# Nanobody variants against a Lysinibacillus DeoR family regulator

The starting design was a 122-residue nanobody (VHH) modelled against a largely helical surface of a DeoR family transcriptional regulator from Lysinibacillus. All structures and effects on binding were computed rather than measured.

Target sequence: MYMIERQHQILQFIRQHKVVKLVTLTKEFNVSMETIRRDVQQLMQDKKIEKFYGGVKYIEPAEGLIDHRLHEQLTEKIAIARACASLVQDGECIFIDSGTTTYQMTPFLLDKEKLTVVTNSLPVAFDLIGSNIEVILLGGKVRHSEKSVTSNEFLFRFEHLNINKAFICASGVSIEKGISDFSLDEAITRKQIISISQKVYVATDSSKFNKDVAIQVCPVDDVDVIITDDALSKKTIQHFSEKGVQIKTVNMA

Starting design: QVQLQESGGGLVQPGGSLRLSCAASGFISSIGAMYWVRQAPGEGREWVSVINWKDGKTYYADSVKGRFTIARDNVKNTLYLLMDSLKSDDTAVYYCAASVFDSSGFPGGLHWGQGTQVTVSS

Predicted starting complex, target first:
Amino acid sequence: MYMIERQHQILQFIRQHKVVKLVTLTKEFNVSMETIRRDVQQLMQDKKIEKFYGGVKYIEPAEGLIDHRLHEQLTEKIAIARACASLVQDGECIFIDSGTTTYQMTPFLLDKEKLTVVTNSLPVAFDLIGSNIEVILLGGKVRHSEKSVTSNEFLFRFEHLNINKAFICASGVSIEKGISDFSLDEAITRKQIISISQKVYVATDSSKFNKDVAIQVCPVDDVDVIITDDALSKKTIQHFSEKGVQIKTVNMA
Amino acid sequence: QVQLQESGGGLVQPGGSLRLSCAASGFISSIGAMYWVRQAPGEGREWVSVINWKDGKTYYADSVKGRFTIARDNVKNTLYLLMDSLKSDDTAVYYCAASVFDSSGFPGGLHWGQGTQVTVSS
Repeated sequence: MYMIERQHQILQFIRQHKVVKLVTLTKEFNVSMETIRRDVQQLMQDKKIEKFYGGVKYIEPAEGLIDHRLHEQLTEKIAIARACASLVQDGECIFIDSGTTTYQMTPFLLDKEKLTVVTNSLPVAFDLIGSNIEVILLGGKVRHSEKSVTSNEFLFRFEHLNINKAFICASGVSIEKGISDFSLDEAITRKQIISISQKVYVATDSSKFNKDVAIQVCPVDDVDVIITDDALSKKTIQHFSEKGVQIKTVNMA
Repeated sequence: QVQLQESGGGLVQPGGSLRLSCAASGFISSIGAMYWVRQAPGEGREWVSVINWKDGKTYYADSVKGRFTIARDNVKNTLYLLMDSLKSDDTAVYYCAASVFDSSGFPGGLHWGQGTQVTVSS
């Protein structure tokens, strides 16, 4: 049996029994204590189990991590982006915003036929080069910190674009102040895109809820659906629903 | 540069199992997430599974949830896909992909391997 396959089985056994002694693992898998110690060491390095009084225990996926701030919420962003991409139909024209959550949509769009992507994000445009997706990169001034394009006057007039679905990032989401961001230039661009889009989706993790940052992008009335992770309380979801804003949560399990 | 090489594909009967491997080399520290993506004959690429390279958290497509397991070996810098209970509609070329980040934490691109063929047939 390959070491990785045995380690997978050991992990599932620990997950099922919550706390397991190493001697129990030697009996269950019919291997030496040295083999079990080596397997357990690998699983601990992967942050999947930890030492616990008398044995090892399963780490919930969100625990025991050495977080880098730039990678916080990455898994939630990926799950949200996949849910956004699942809403996209062949033949549509969509807008993908310059945020790190919406950027994660690109791997999930590669199987769409006759898709047009409008974006102000250099990373989004770059990832789609060489695909079958038609990409329209908005022209204007480059913001180096965001790798995005902004302008009060883009190189062509937006009124000629028919956007079926716009996927917008947010730095803050609240019922009272709506969608907010830190940058005036980004907010102006987002407001312009929202005004020409048939449906507006906000893709953001739950940490952005009940926050207002410096620049209002739009009121909640301009948003059709907010797509977020499953950490948002049912009370908050109901409160937004009462104001006419649908919240779609993604299953993280 | 990140370089990816898949292996472990082959012919298997329905209900069988396979293990796919993807060896990662080059600038491994830039990897944020790694993916398995598959492409069936005449179809587009379909996402299968992702693992956050830093925290080990995993996420699966509904079509494979409970049957497939994504895993990593931090010593060998190798991504795995453990496939159980294989069905004929799992037949595809399986690709490994890495999402990388630059030193500032912004997206630096998606890097692909060459693919490995999995065929499920009686």

Numbering is sequential along each chain and follows no antibody scheme. CDR2 lay along the target helix spanning H71 to R82. There, binder K54 rested against H71, K57 against T75, V50 against I78 and Y59 against A79 and R82, while binder N52 and Y59 formed hydrogen bonds to target T75 and R82, respectively. Y35 in CDR1 met target P107, framework W47 covered target R82 and F108, and framework W112 touched target L110.

In CDR3, F101 contacted target H71 and L74, D102 formed a salt bridge with target K147, and F106 lay against target S145 and E146. The binder's own P107 sat on target Y103 and P123, and its L110 on target P107. This design served as the first baseline.

## 1. A to I at position 33

Mutating A to I at position 33 in CDR1 was computed to be strongly unfavorable. The alanine had only grazed target L74 and I78, and the isoleucine design could not be placed reliably on the target. Although these neighbors are hydrophobic, there may have been too little room for a branched side chain.

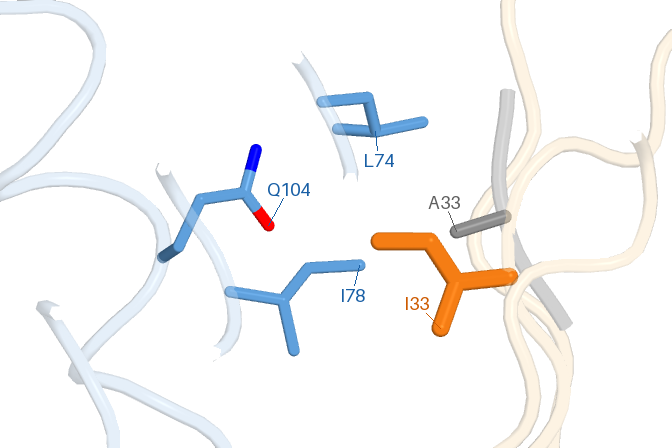
A to I at position 33, with the old side chain in gray, the new one in orange and target L74, I78 and Q104 in blue. Dashes in these pictures mark polar contacts in a single prediction; the description keeps to bonds found in a majority of the models.

## 2. A to M at position 33

The design with A to M at position 33 ranked lower than the baseline. Where alanine had sat lightly beside target L74 and I78, methionine gave no dependable binding geometry. Since a flexible side chain also fared poorly, size was a likely constraint, and alanine was kept.

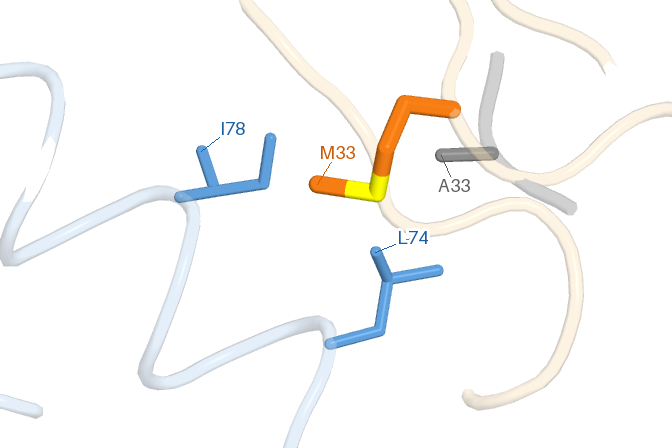
A to M at position 33, beside target L74 and I78.

## 3. D to E at position 55

With D to E at position 55 in CDR2, the design outperformed the baseline in silico and replaced it. Aspartate had scarcely reached target T75, whereas glutamate formed a hydrogen bond to it, plausibly because the extra methylene brought the carboxylate within range. Binder K57 also gained a hydrogen bond to the backbone of target M252, and binder Y59 gained contact with target I78.

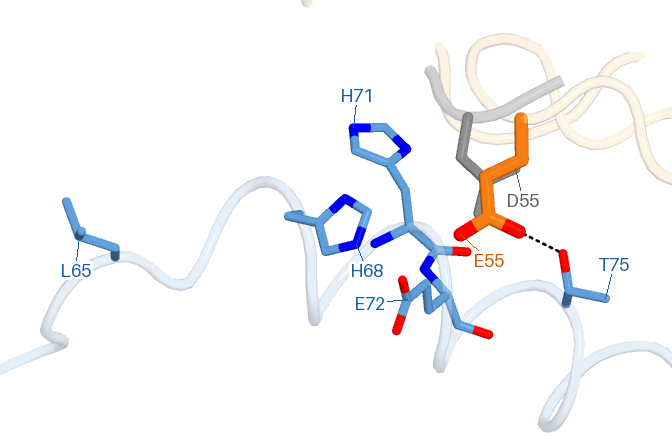
D to E at position 55, with target H68, H71, E72 and T75.

## 4. N to Q at position 52

The mutation of N to Q at position 52 in CDR2 was expected to reduce affinity. Glutamine exchanged the hydrogen bond to target T75 for one to the backbone of target H71, and leaned on target L74 and T75. Binder E46 gained contact with target D111, but binder Y35 lost target F108 and binder Y59 lost target T75. The longer amide may have disturbed the surrounding fit.

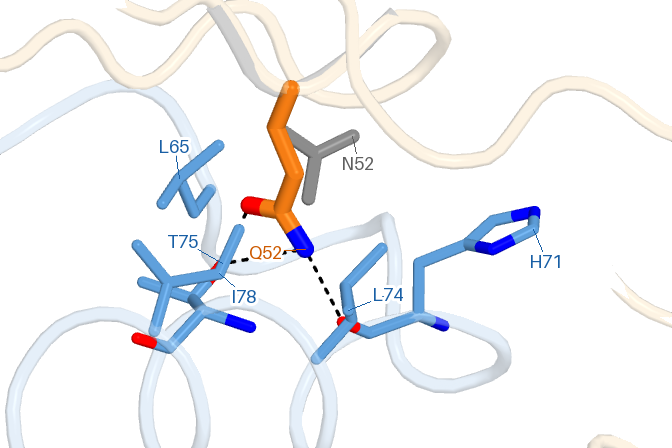
N to Q at position 52 near target H71, L74, T75 and I78, with the earlier binder superposed on the new pose.

## 5. F to W at position 101

Changing F to W at position 101 in CDR3 left the ranking about the same, so phenylalanine stayed. In the baseline it contacted target L74, and the larger indole extended to target L70 and H71 as well. Binder K65 also came near the similarly charged target R82, which may have offset the broader packing.

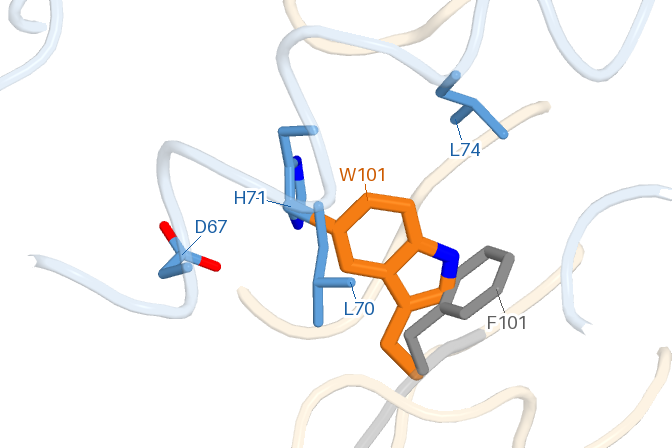
F to W at position 101 with target D67, L70, H71 and L74, the earlier binder overlaid on the new pose.

## 6. K to H at position 54

The design carrying K to H at position 54 in CDR2 was inferior by the score. Lysine had brushed target D67, while histidine made no persistent contact, and the salt bridge from binder D102 to target K147 disappeared. A long, positive side chain may suit this acidic neighbor better than a shorter, mostly neutral ring.

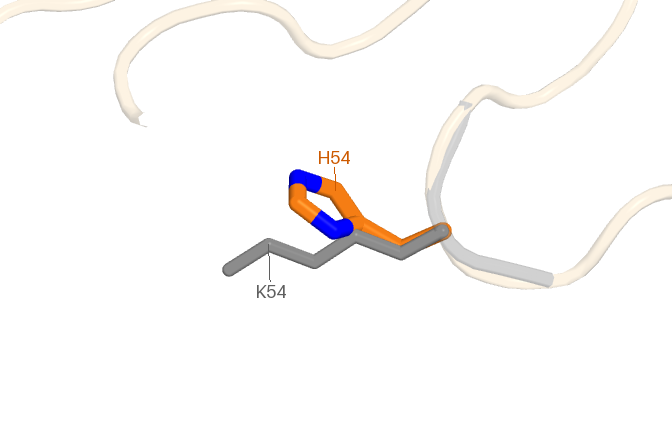
K to H at position 54, with the earlier binder superposed on the new pose and no target residue near enough to show.

## 7. V to Y at position 50

Mutating V to Y at position 50 in CDR2 produced a design that ranked far lower. Both residues lay against target I78, but contacts in CDR3 changed. Binder F106 left target E146 and binder P107 lost its backbone hydrogen bond to target K147, although binder F101 gained target H71. The bulky ring may have altered how the rest of the interface was seated.

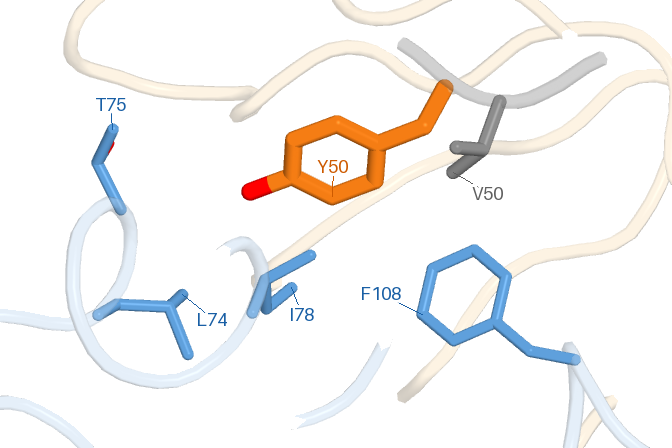
V to Y at position 50, among target L74, T75, I78 and F108.

## 8. Y to Q at position 35

The design with Y to Q at position 35 in CDR1 underperformed severely in silico. In the baseline, tyrosine formed a hydrogen bond to target Q104 and rested against target P107 and F108. With glutamine, the position of the binder was uncertain. An amide can form hydrogen bonds, but probably could not replace the ring's reach and nonpolar surface.

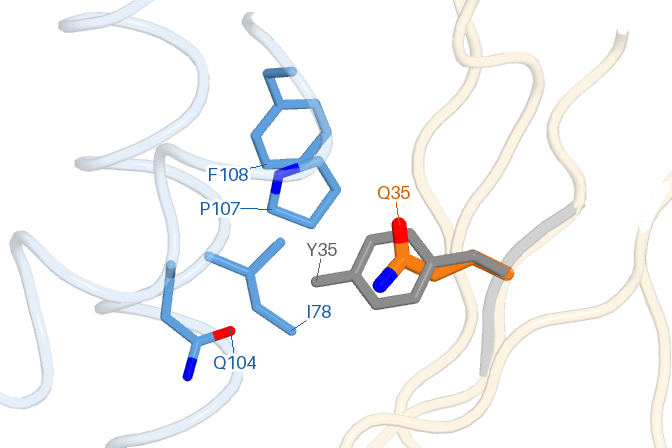
Y to Q at position 35 near target I78, Q104, P107 and F108, with the variant superposed on the earlier pose.

## 9. G to T at position 108

A mutation of G to T at position 108 in CDR3 was computed to be favorable, and it joined E55 in the baseline. Glycine had made no lasting contact, whereas threonine lay against target K147, whose long aliphatic stem offers a packing surface. This gain apparently outweighed the loss of contact between binder Y59 and target A79, and of the backbone hydrogen bond from binder P107 to target K147.

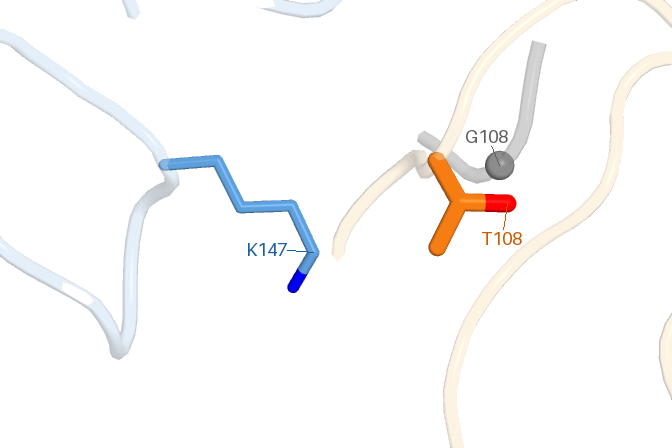
G to T at position 108, next to target K147.

## 10. S to V at position 29

Changing S to V at position 29 in CDR1 was expected to reduce affinity sharply. Neither residue held a consistent target contact, yet the binder shifted. Its V50 moved from target I78 to F108, and its Y59 from target T75 to A79. Direct contacts did not explain the result, though valine may have altered the loop's shape.

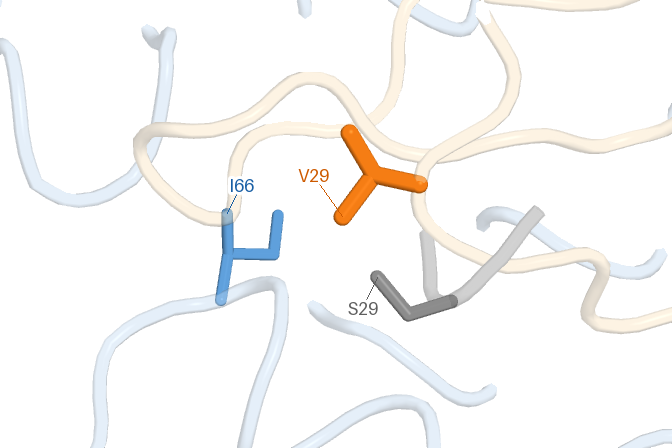
S to V at position 29, shown with target I66.

## 11. P to I at position 107

With P to I at position 107 in CDR3, the design was far inferior by the score. Isoleucine kept proline's contact with target Y103, but the pose changed, again moving binder V50 from target I78 to F108 and binder Y59 from target T75 to A79. Proline restricts the backbone and may have held the loop in a shape that isoleucine could not maintain.

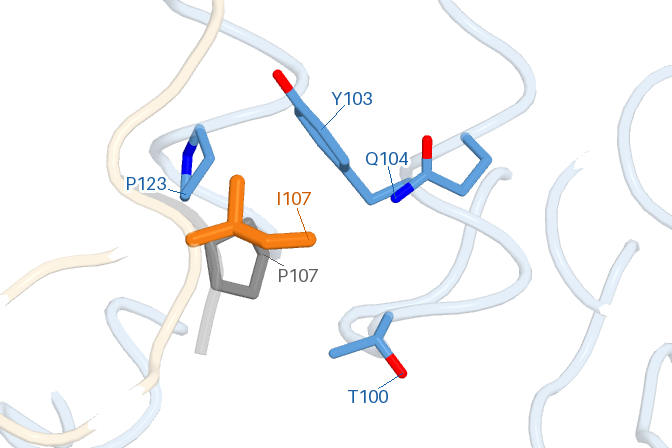
P to I at binder position 107, with target T100, Y103, Q104 and P123.

## 12. Y to W at position 59

The design bearing Y to W at position 59 in CDR2 ranked higher and became the baseline, retaining E55 and T108. Tyrosine had spanned target T75, I78 and R82, while tryptophan contacted only T75 and I78. Binder V50 switched from target I78 to F108, and binder E46 met target D111 despite their like charges. The broad indole may have fitted the helix better, although the contacts alone did not establish this.

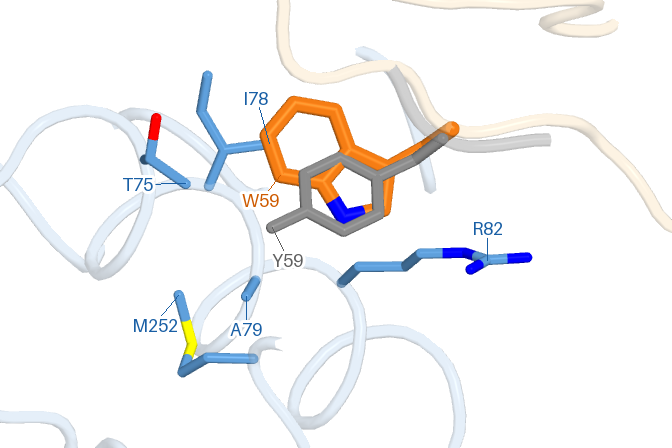
Y to W at position 59, with target T75, I78, A79, R82 and M252.

## 13. S to M at position 30

Mutating S to M at position 30 in CDR1 was computed to be roughly neutral, and serine was kept. Neither side chain engaged the target consistently. Binder K65 was no longer close to target R82, but separating these positive charges brought no evident benefit.

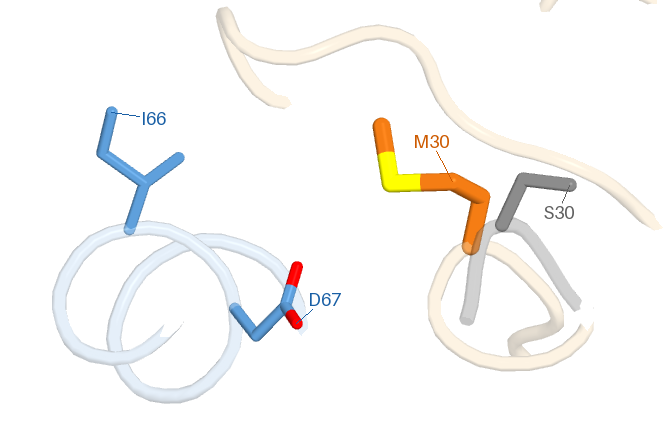
S to M at position 30, shown with target I66 and D67.

## 14. L to V at position 110

The mutation of L to V at position 110 in CDR3 was computed to be highly unfavorable. Both residues contacted target D127 and formed a hydrogen bond to it through their backbone. Elsewhere, binder V37 gained contact with target L110, and binder K65 parted from target R82. These changes did not account for so large a penalty. The shorter, β-branched valine may have supported the loop less well.

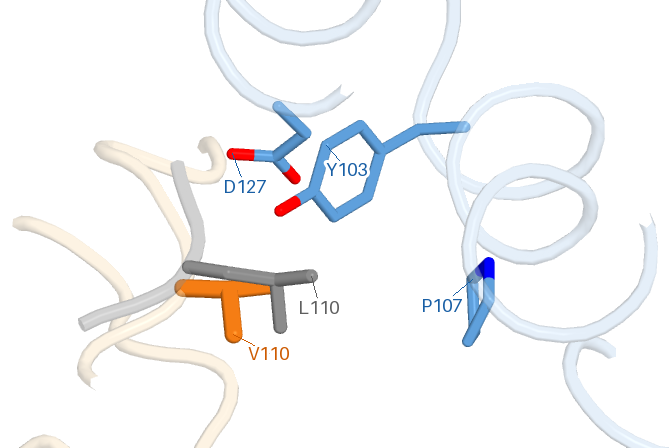
L to V at binder position 110, near target Y103, P107 and D127.

## 15. S to D at position 103

The design with S to D at position 103 in CDR3 performed about as well as the baseline in silico and was not adopted. Like serine, aspartate had no stable target contact, so its charge apparently found no partner. Binder K65 again moved away from target R82.

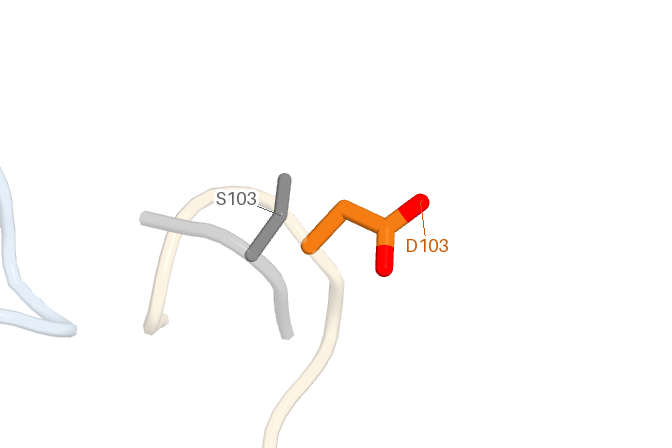
S to D at position 103, with the earlier binder overlaid on the new pose and no target residue within drawing range.

## 16. S to G at position 103

Changing S to G at position 103 was expected to leave affinity essentially unchanged, and the baseline stood. Unlike serine, glycine formed a backbone hydrogen bond to target H8, while binder K65 separated from target R82. Added loop flexibility may have cancelled any benefit, or the bond may have contributed little.

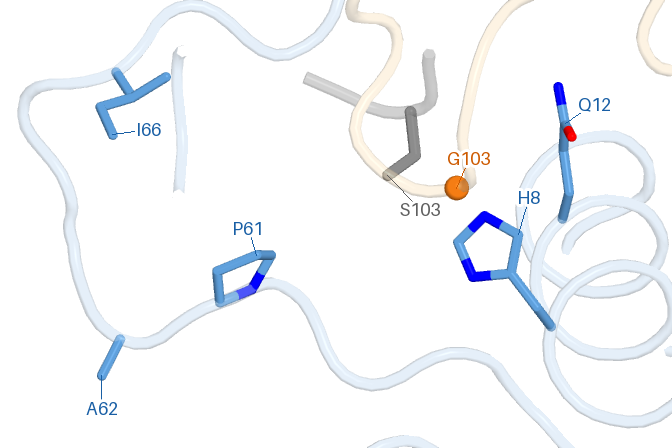
S to G at position 103, with target H8, Q12, P61, A62 and I66.

## The best design and what the target favors

Design 12 was the best overall and ranked far higher than the start, with a confidently predicted interface. It combined D to E at position 55, G to T at position 108 and Y to W at position 59.

Final design: QVQLQESGGGLVQPGGSLRLSCAASGFISSIGAMYWVRQAPGEGREWVSVINWKEGKTWYADSVKGRFTIARDNVKNTLYLLMDSLKSDDTAVYYCAASVFDSSGFPTGLHWGQGTQVTVSS

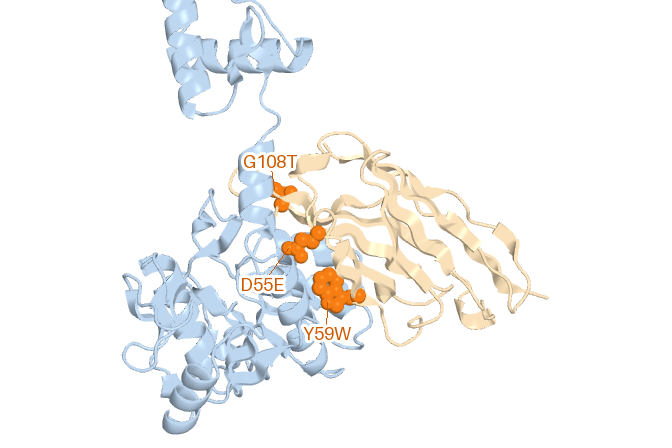
The final complex, with the target in pale blue, the binder in pale orange and the side chains that differ from the start as orange spheres.

The predictions favor a binder that pairs polar contacts with aromatic packing along the target helix. Target T75 is best served by hydrogen-bond partners of suitable length, asparagine at binder position 52 and glutamate at 55, with tryptophan at 59 covering target T75 and I78. Lysine is preferred at 54, where it reached target H71 in the final model. Target P107 and F108 call for an aromatic ring at binder position 35 and a compact hydrophobic residue at 50, alongside framework W47.

In CDR3, the predictions favor proline at 107 against target Y103 and P123, leucine at 110 beside target D127, and threonine over glycine at 108. Binder D102 supplied a salt bridge to target K147, though it was never varied. The predictions argue against added bulk at binder positions 33 and 50, a longer amide at 52, and the β-branched replacements tried at 29, 107 and 110. The mutations at 30, 101 and 103 were tolerated without gain, so extra contacts alone should not be expected to enhance affinity.